Substitutions in a nanobody designed against an Alienimonas TfoX C-terminal domain-containing protein

Target, a TfoX C-terminal domain-containing protein from Alienimonas (possibly a single domain of it): MSDLATLPHLDETAVRLLKKAGIDSAAALREAGAADAFNAVKAHGLQPSEDLLWAIEGALTGTEPHDLSADRRNDLLHQTGELLS

Starting nanobody, numbered sequentially along the chain: QVQLQESGGGLVQAGGSLRLSCAVSGSISGFNALDWYRQAPGKQRELVASLTSEGTGLYADSVKGRFTITRDNAKNTVYLQMNSLKPEDTAVYYCHAFKYESTSSSKSYHYWGQGTQVTVSS

Structure prediction before any mutation:
């Protein structure tokens, strides 16, 4: 089993998408960061929702995804090209 | 620069207990996660336990209910209490601290100890 499941806030779907994009360990995800990991999933044609982006950021920061600040959400949307406000 | 040093490894019989310590040369309160990894011979390094900045302990399925990660901020030390040890727990155990800067650059920082050997005999 991948140790991605040991990280917080990543459900089975998020783990599956990350693995399909070549990010198959906690170490790999932590090295990539949230924006690059999300962009890798997009580059593999997997069409992730923004919920994945928030989940990855929560896993990396150790905080609840819904507690992410508006400024941080906007930074991530800019880095991933997901700005839909 | 932050340095991590593990101690407390050794030889223990199956069913026994061992407590690993990880001394950190700086404050541990600023990290997003404090972790223990392990690597058995011929296997990939795996995340065994993680303590989030919010104080939640998360564990690999193979150690749930047997291992407990804790910290002492005053001593800048992370602990792994390992109970009901099995031969398959034999590995080098690594302390790891993770800092993730949630800024426009999204930088991540990794700090590793040198490892401590745990050997569980039958």
């Amino acid at each position: 089993m991948s140790d991605l499941a040991t990280l917080p806030h990543l459900d089975e779907t998020a783990v599956r998408l990350l693995k399909k994009a070549g990010i198959d360990s906690a170490a790999a995800l932590r090295e990539a960061g949230a924006a690059d990991a999300f962009n890798a999933v997009k580059a593999h044609g997997l069409q992730p929702s923004e919920d994945l982006l928030w989940a990855i950021e929560g896993a990396l920061t150790g905080t609840e995804p819904h507690d992410l600040s508006a400024d941080r959400r906007n930074d991530l949307l800019h880095q991933t090209g997901e700005l839909l406000s | 620069q932050v340095q991590l040093q593990e101690s407390g490894g050794g030889l223990v019989q199956a069913g026994g207990s061992l407590r690993l310590s990880c001394a950190v040369s700086g404050s541990i309160s600023g990290f997003n996660a404090l972790d223990w990894y392990r690597q058995a011979p011929g296997k990939q390094r795996e995340l065994v336990a993680s303590l989030t900045s919010e104080g939640t302990g998360l564990y690999a399925d193979s150690v749930k209910g047997r291992f407990t990660i804790t910290r002492d901020n005053a001593k800048n030390t992370v602990y792994l209490q390992m109970n009901s040890l099995k031969p398959e727990d034999t590995a080098v155990y690594y302390c790891h601290a993770f800092k993730y800067e949630s800024t426009s650059s999204s930088k991540s920082y990794h700090y590793w100890g040198q490892g401590t050997q745990v050997t569980v005999s039958s």

All structures and binding effects described here were predicted by computation, and none was measured.

The first mutant, F98L/Y100H in the nanobody's CDR3, was predicted to be harmful relative to the reference, meaning the best design so far and initially the starting nanobody. F98 had rested against target R30 and L60. Y100 had contacted target G33, L60 and T61 and hydrogen-bonded to E57, R72 and the A34 backbone. The mutant could not be placed reliably on the target. Both new side chains were smaller and may have underfilled the site, but their effects could not be separated.

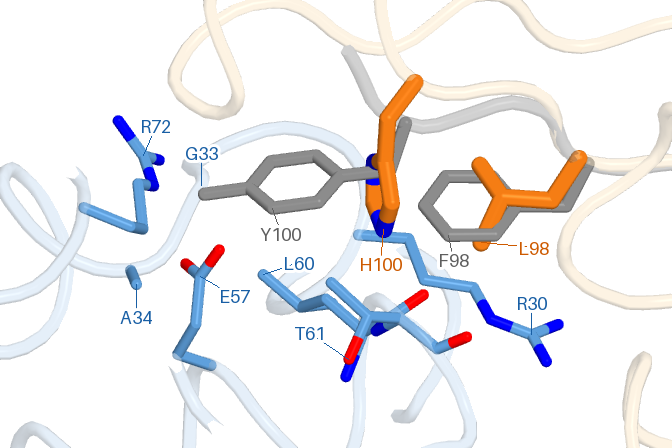
F98L/Y100H overlaid on the reference pose, with old side chains in gray, new ones in orange and target residues, including R30, E57, L60 and R72, in blue. In every panel, a dashed line is a polar contact in that particular model; the text goes by what most predictions agree on, which may be fewer bonds.

S102E, also in CDR3, was predicted to be very harmful. The serine had hydrogen-bonded to target E57 and lain against R72, whereas the mutant had no dependable binding geometry. Glutamate brought a longer side chain and a negative charge near E57, which this design may have been unable to accommodate.

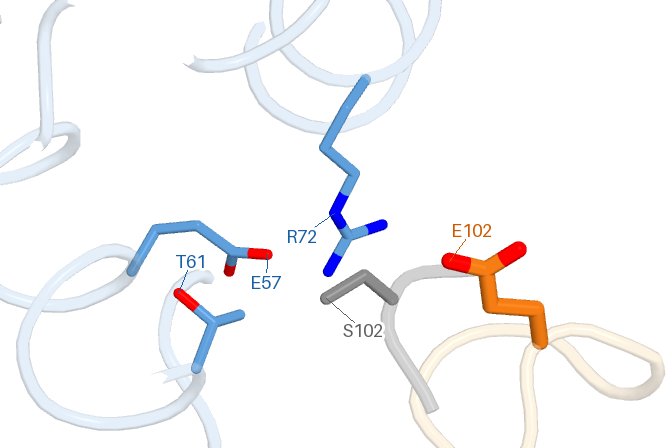
S102E overlaid on the reference pose, with target E57, T61 and R72.

The prediction for F98D was likewise strongly harmful, and the complex was poorly defined. Although aspartate could in principle pair with target R30, it removed the nonpolar ring that had covered R30 and L60. A charge was probably costly in that position.

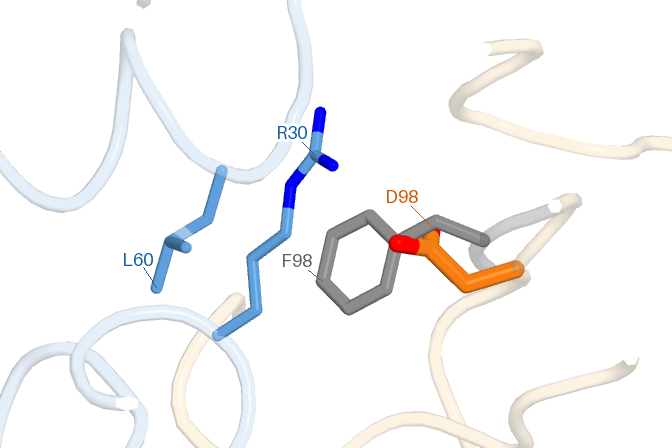
F98D overlaid on the reference pose, with target R30 and L60.

In CDR2, S50E was predicted to be highly harmful. The serine had only grazed target R30, and no reliable arrangement emerged with glutamate. The arginine already formed a salt bridge with nanobody D35 and a hydrogen bond with nanobody Y37, so another acid may have crowded this network.

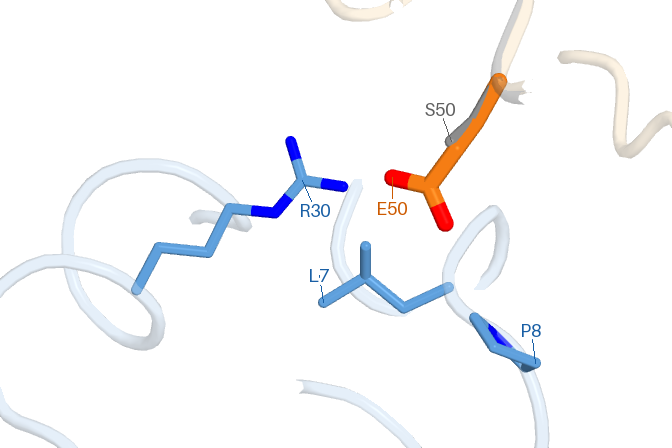
S50E overlaid on the reference pose, with target L7, P8 and R30.

F98Y was predicted to be very harmful as well. It added only a hydroxyl to the ring lying against target R30 and L60, yet the binding mode became uncertain. Together with F98D, this suggested a closely fitted site with little tolerance for polar groups.

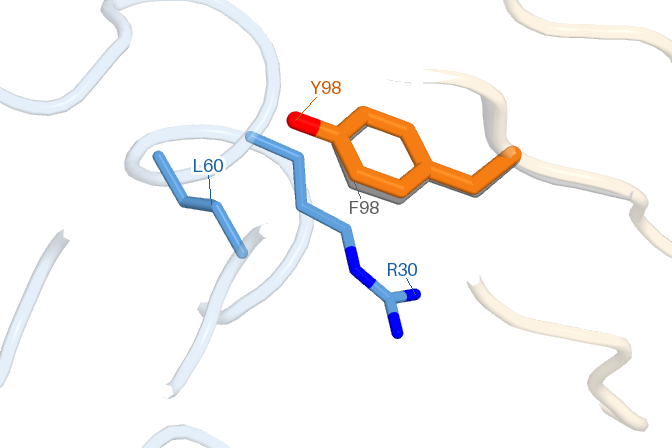
F98Y overlaid on the reference pose, with target R30 and L60.

A strongly harmful effect was also predicted for H110Y in CDR3. The histidine had leaned on target R30, and the tyrosine mutant could not be positioned with confidence. The larger ring may have fitted poorly beside the arginine, although no modelled contacts were available to confirm this.

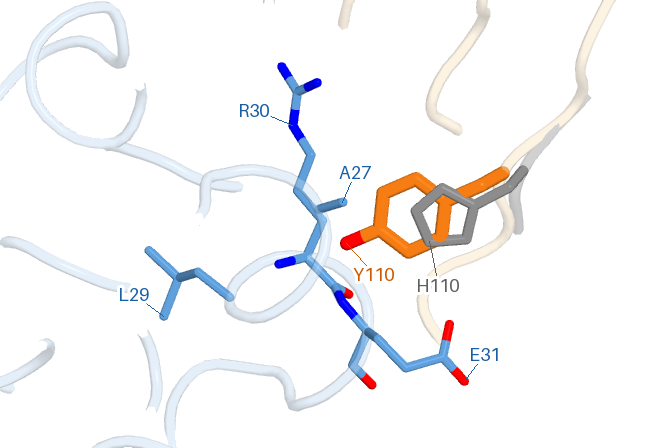
H110Y overlaid on the reference pose, with target A27, L29, R30 and E31.

L58Y, in CDR2, was predicted to be helpful and became the reference. Leucine had touched target T6, L7 and P8, while tyrosine rested on P8 alone. Aromatic rings often stack well against proline, which may explain the gain. Elsewhere, nanobody L47 reached target L7, and nanobody H110 formed a hydrogen bond to E31. Nanobody S53 lost its bond to the target T61 backbone, and nanobody E54 left G62 and T63, so the effect could also have reflected a wider adjustment of the interface.

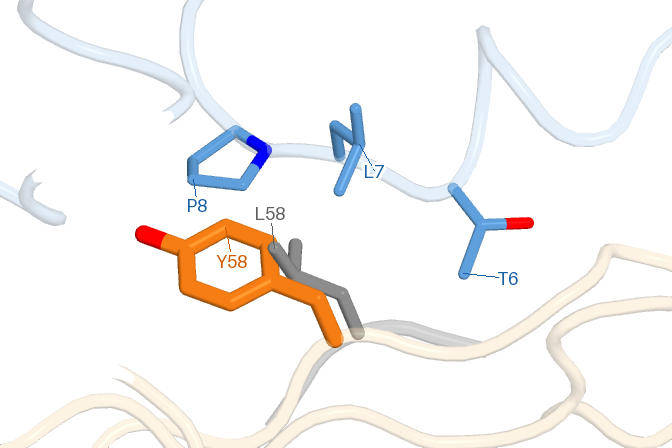
L58Y with target T6, L7 and P8.

The double substitution A33F/S53R, spanning CDR1 and CDR2, was predicted to be very helpful and was carried forward with Y58. Alanine had scarcely reached target R30, whereas F33 spread across target P8, A59, L60, T61 and G62. Position 53 had no persistent target contact as either serine or arginine. Nanobody T52 lost contact with G62, and the bond from nanobody H110 to E31 disappeared. Filling the space between the target's P8 loop and the helix ending near T61 was the likeliest explanation, but neither substitution was tested alone.

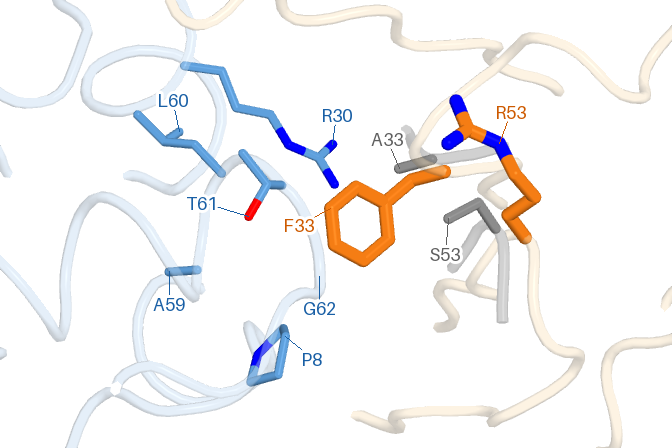
A33F/S53R with target P8, R30 and A59 to G62.

On this new reference, S102E was predicted to be harmless, with no clear gain, and was not retained. The serine's hydrogen bond to target E57 gave way to a close approach of like charges, while the glutamate lay against target T61 and R72. Those contacts may have offset the repulsion. The contrast with the earlier S102E mutant suggested that the cost depended on the rest of the interface.

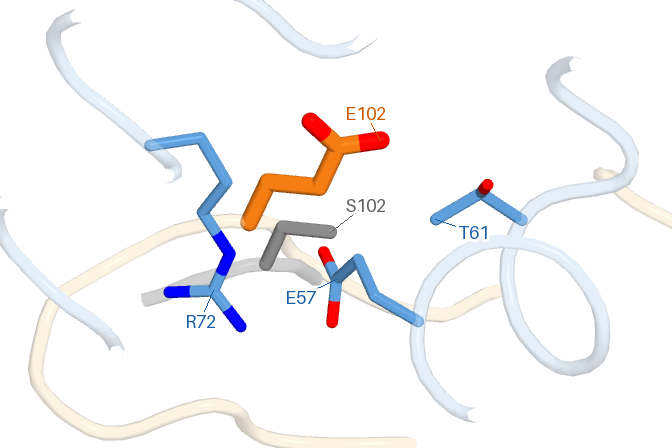
S102E with target E57, T61 and R72.

Y100R/S106H, both in CDR3, was predicted to be severely harmful and yielded no trustworthy complex. Y100 had covered target G33, L60 and T61 while bonding to E57 and the A34 backbone, whereas S106 had only brushed target Q79. Arginine could complement E57, but it lacked the aromatic ring and would have placed a positive charge near target R72. This made Y100R the more plausible cause, without excluding S106H.

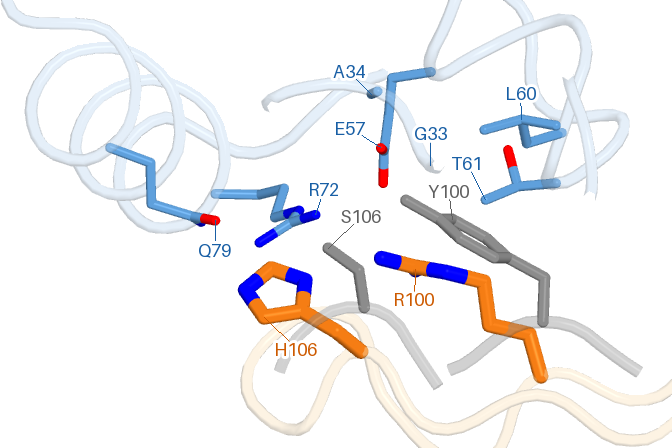
Y100R/S106H overlaid on the reference pose, with target residues including A34, E57, R72 and Q79.

For Y58F/S102L, the predicted effect was harmful. F58 kept the tyrosine's contact with target P8. L102 remained against target R72 but could not reproduce the serine's hydrogen bond to E57. Leaving that carboxylate beside a nonpolar group may have been unfavorable, although removal of the Y58 hydroxyl could also have contributed.

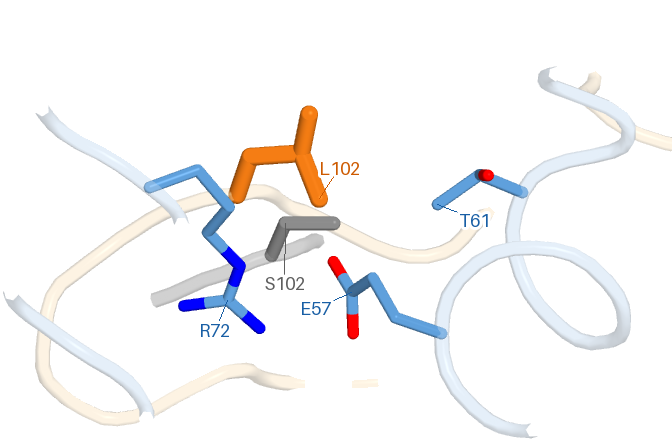
The S102L substitution with target E57, T61 and R72.

S108N, in CDR3, was predicted to be harmful. Serine had hydrogen-bonded to the backbone of target R30, and asparagine bonded to the backbones of both R30 and E31. The contacts did not explain the decline, and an added hydrogen bond was evidently no guarantee of a better design.

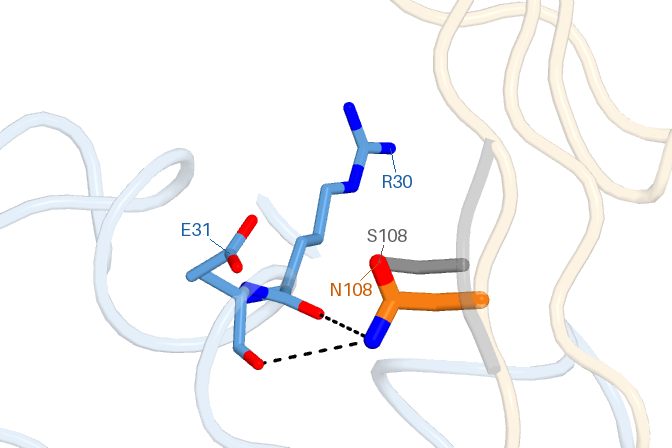
S108N with target R30 and E31.

Y100L alone was predicted to be very harmful, leaving the nanobody's placement unresolved. Leucine preserved nonpolar character but could neither bond to target E57 and the A34 backbone nor offer a flat ring to G33, L60 and T61. Consistent with the histidine and arginine mutants, the site appeared to need tyrosine's combination of shape and hydroxyl.

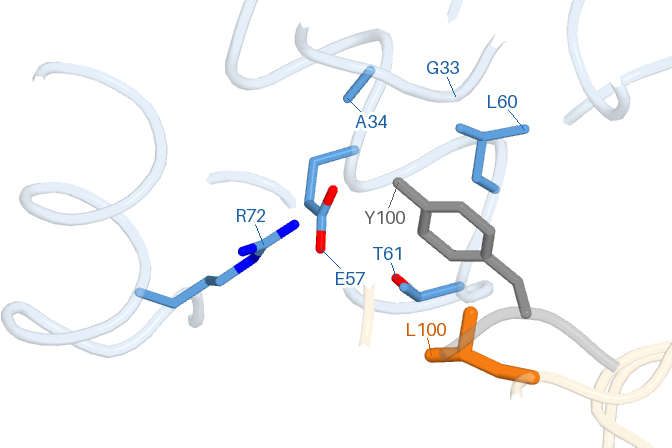
Y100L overlaid on the reference pose, with target residues including G33, A34, E57, L60 and T61.

The prediction for F98L/S106R was also strongly harmful, with no well-defined binding mode. In the reference, F98 lay against target R30, and S106 made only marginal contact with target Q79. Loss of the phenyl ring fitted the other results at position 98, but the bulky, charged R106 may have shared responsibility.

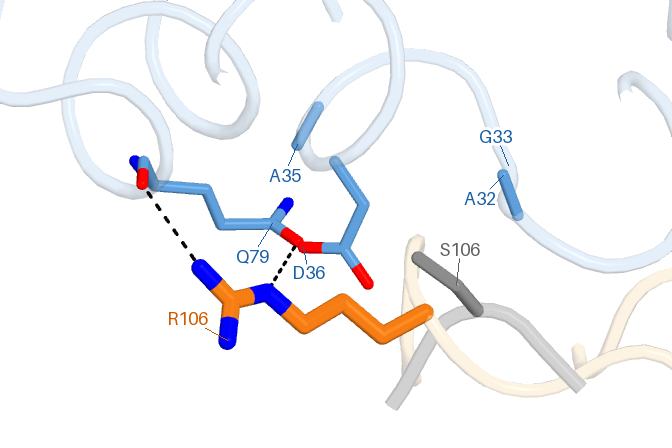
The S106R substitution with target A32, G33, A35, D36 and Q79.

S50P was predicted to be helpful and was adopted as the reference. Where serine had just skimmed target R30, proline settled against target T6, while nanobody F33 lost its contact with target A59. Unlike the glutamate tried earlier, proline was compact and uncharged. It may have filled a small gap or restricted the backbone at the start of CDR2.

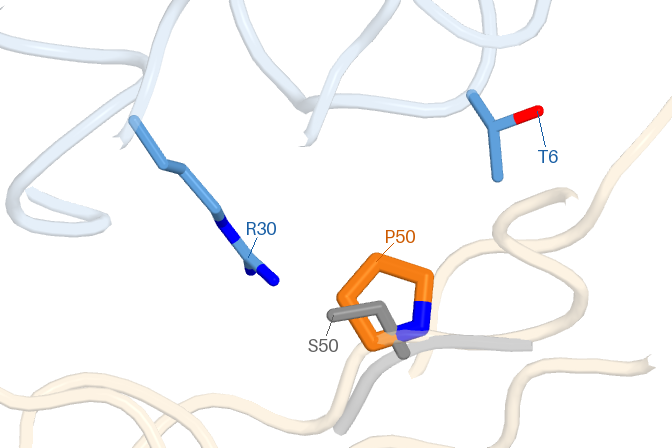
S50P with target T6 and R30.

P50S/T103S was predicted to be very harmful. Restoring serine exchanged the contact with target T6 for a glancing one with R30. In CDR3, S103 kept the threonine's backbone hydrogen bond to target R72. Nanobody F33 gained contacts with target A59 and L60, and nanobody Y100 with E57, but these did not compensate. Reversing the proline probably accounted for part of the loss, and the share due to T103S remained unclear.

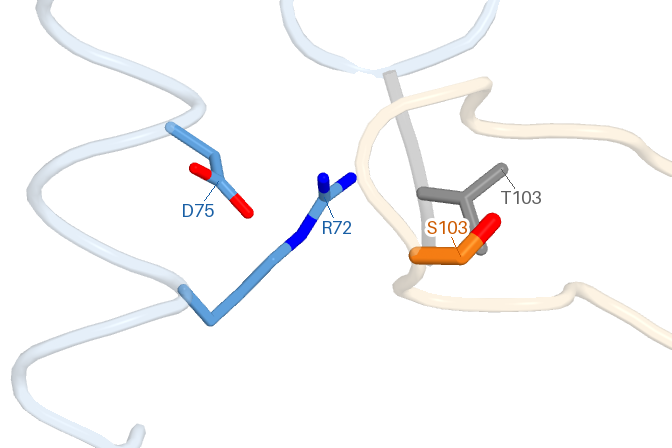
The T103S substitution with target R72 and D75.

The best design overall carried A33F/S50P/S53R/L58Y. It was predicted to bind far better than the starting nanobody, and its interface was modelled with confidence.

Final nanobody: QVQLQESGGGLVQAGGSLRLSCAVSGSISGFNFLDWYRQAPGKQRELVAPLTREGTGYYADSVKGRFTITRDNAKNTVYLQMNSLKPEDTAVYYCHAFKYESTSSSKSYHYWGQGTQVTVSS

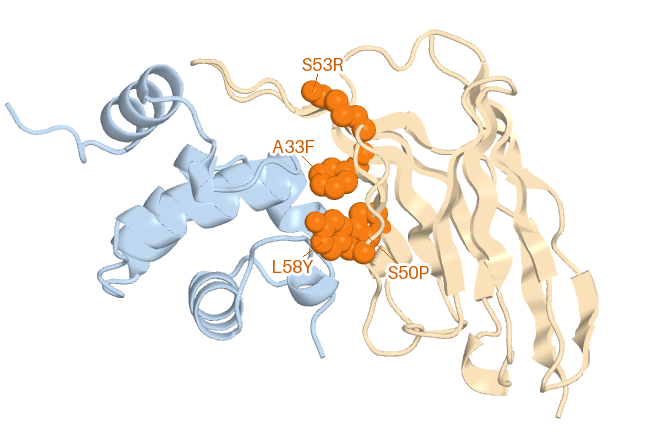
The final complex, with the target in pale blue, the nanobody in pale orange and the side chains that differ from the start as orange spheres.

Overall, the predictions favored preserving the nanobody residues around target R30: acidic D35 for the salt bridge, Y37 and small S108 for hydrogen bonds, and F98 and H110 for close packing. They also favored tyrosine at 100, with its ring against target G33, L60 and T61 and hydrogen bonds to E57 and the A34 backbone. Serine at 102 supplied a small polar partner for E57. In the final model, nanobody N32 bonded to the target T61 backbone, the T103 backbone to target R72, and S106 to target Q79, while framework L47 lay along target D3, T6, L7 and A26.

The predicted gains centered on the target's T6 to P8 stretch and the adjacent T61 and G62. This surface favored ring-shaped side chains on the nanobody: tyrosine at 58, proline at 50 and phenylalanine at 33, the last tested only alongside R53. The predictions argued against replacing F98 or Y100, even with similar residues, against enlarging S108 or H110, and against an acid at 50. An acid at 102, next to target E57, was at best tolerated.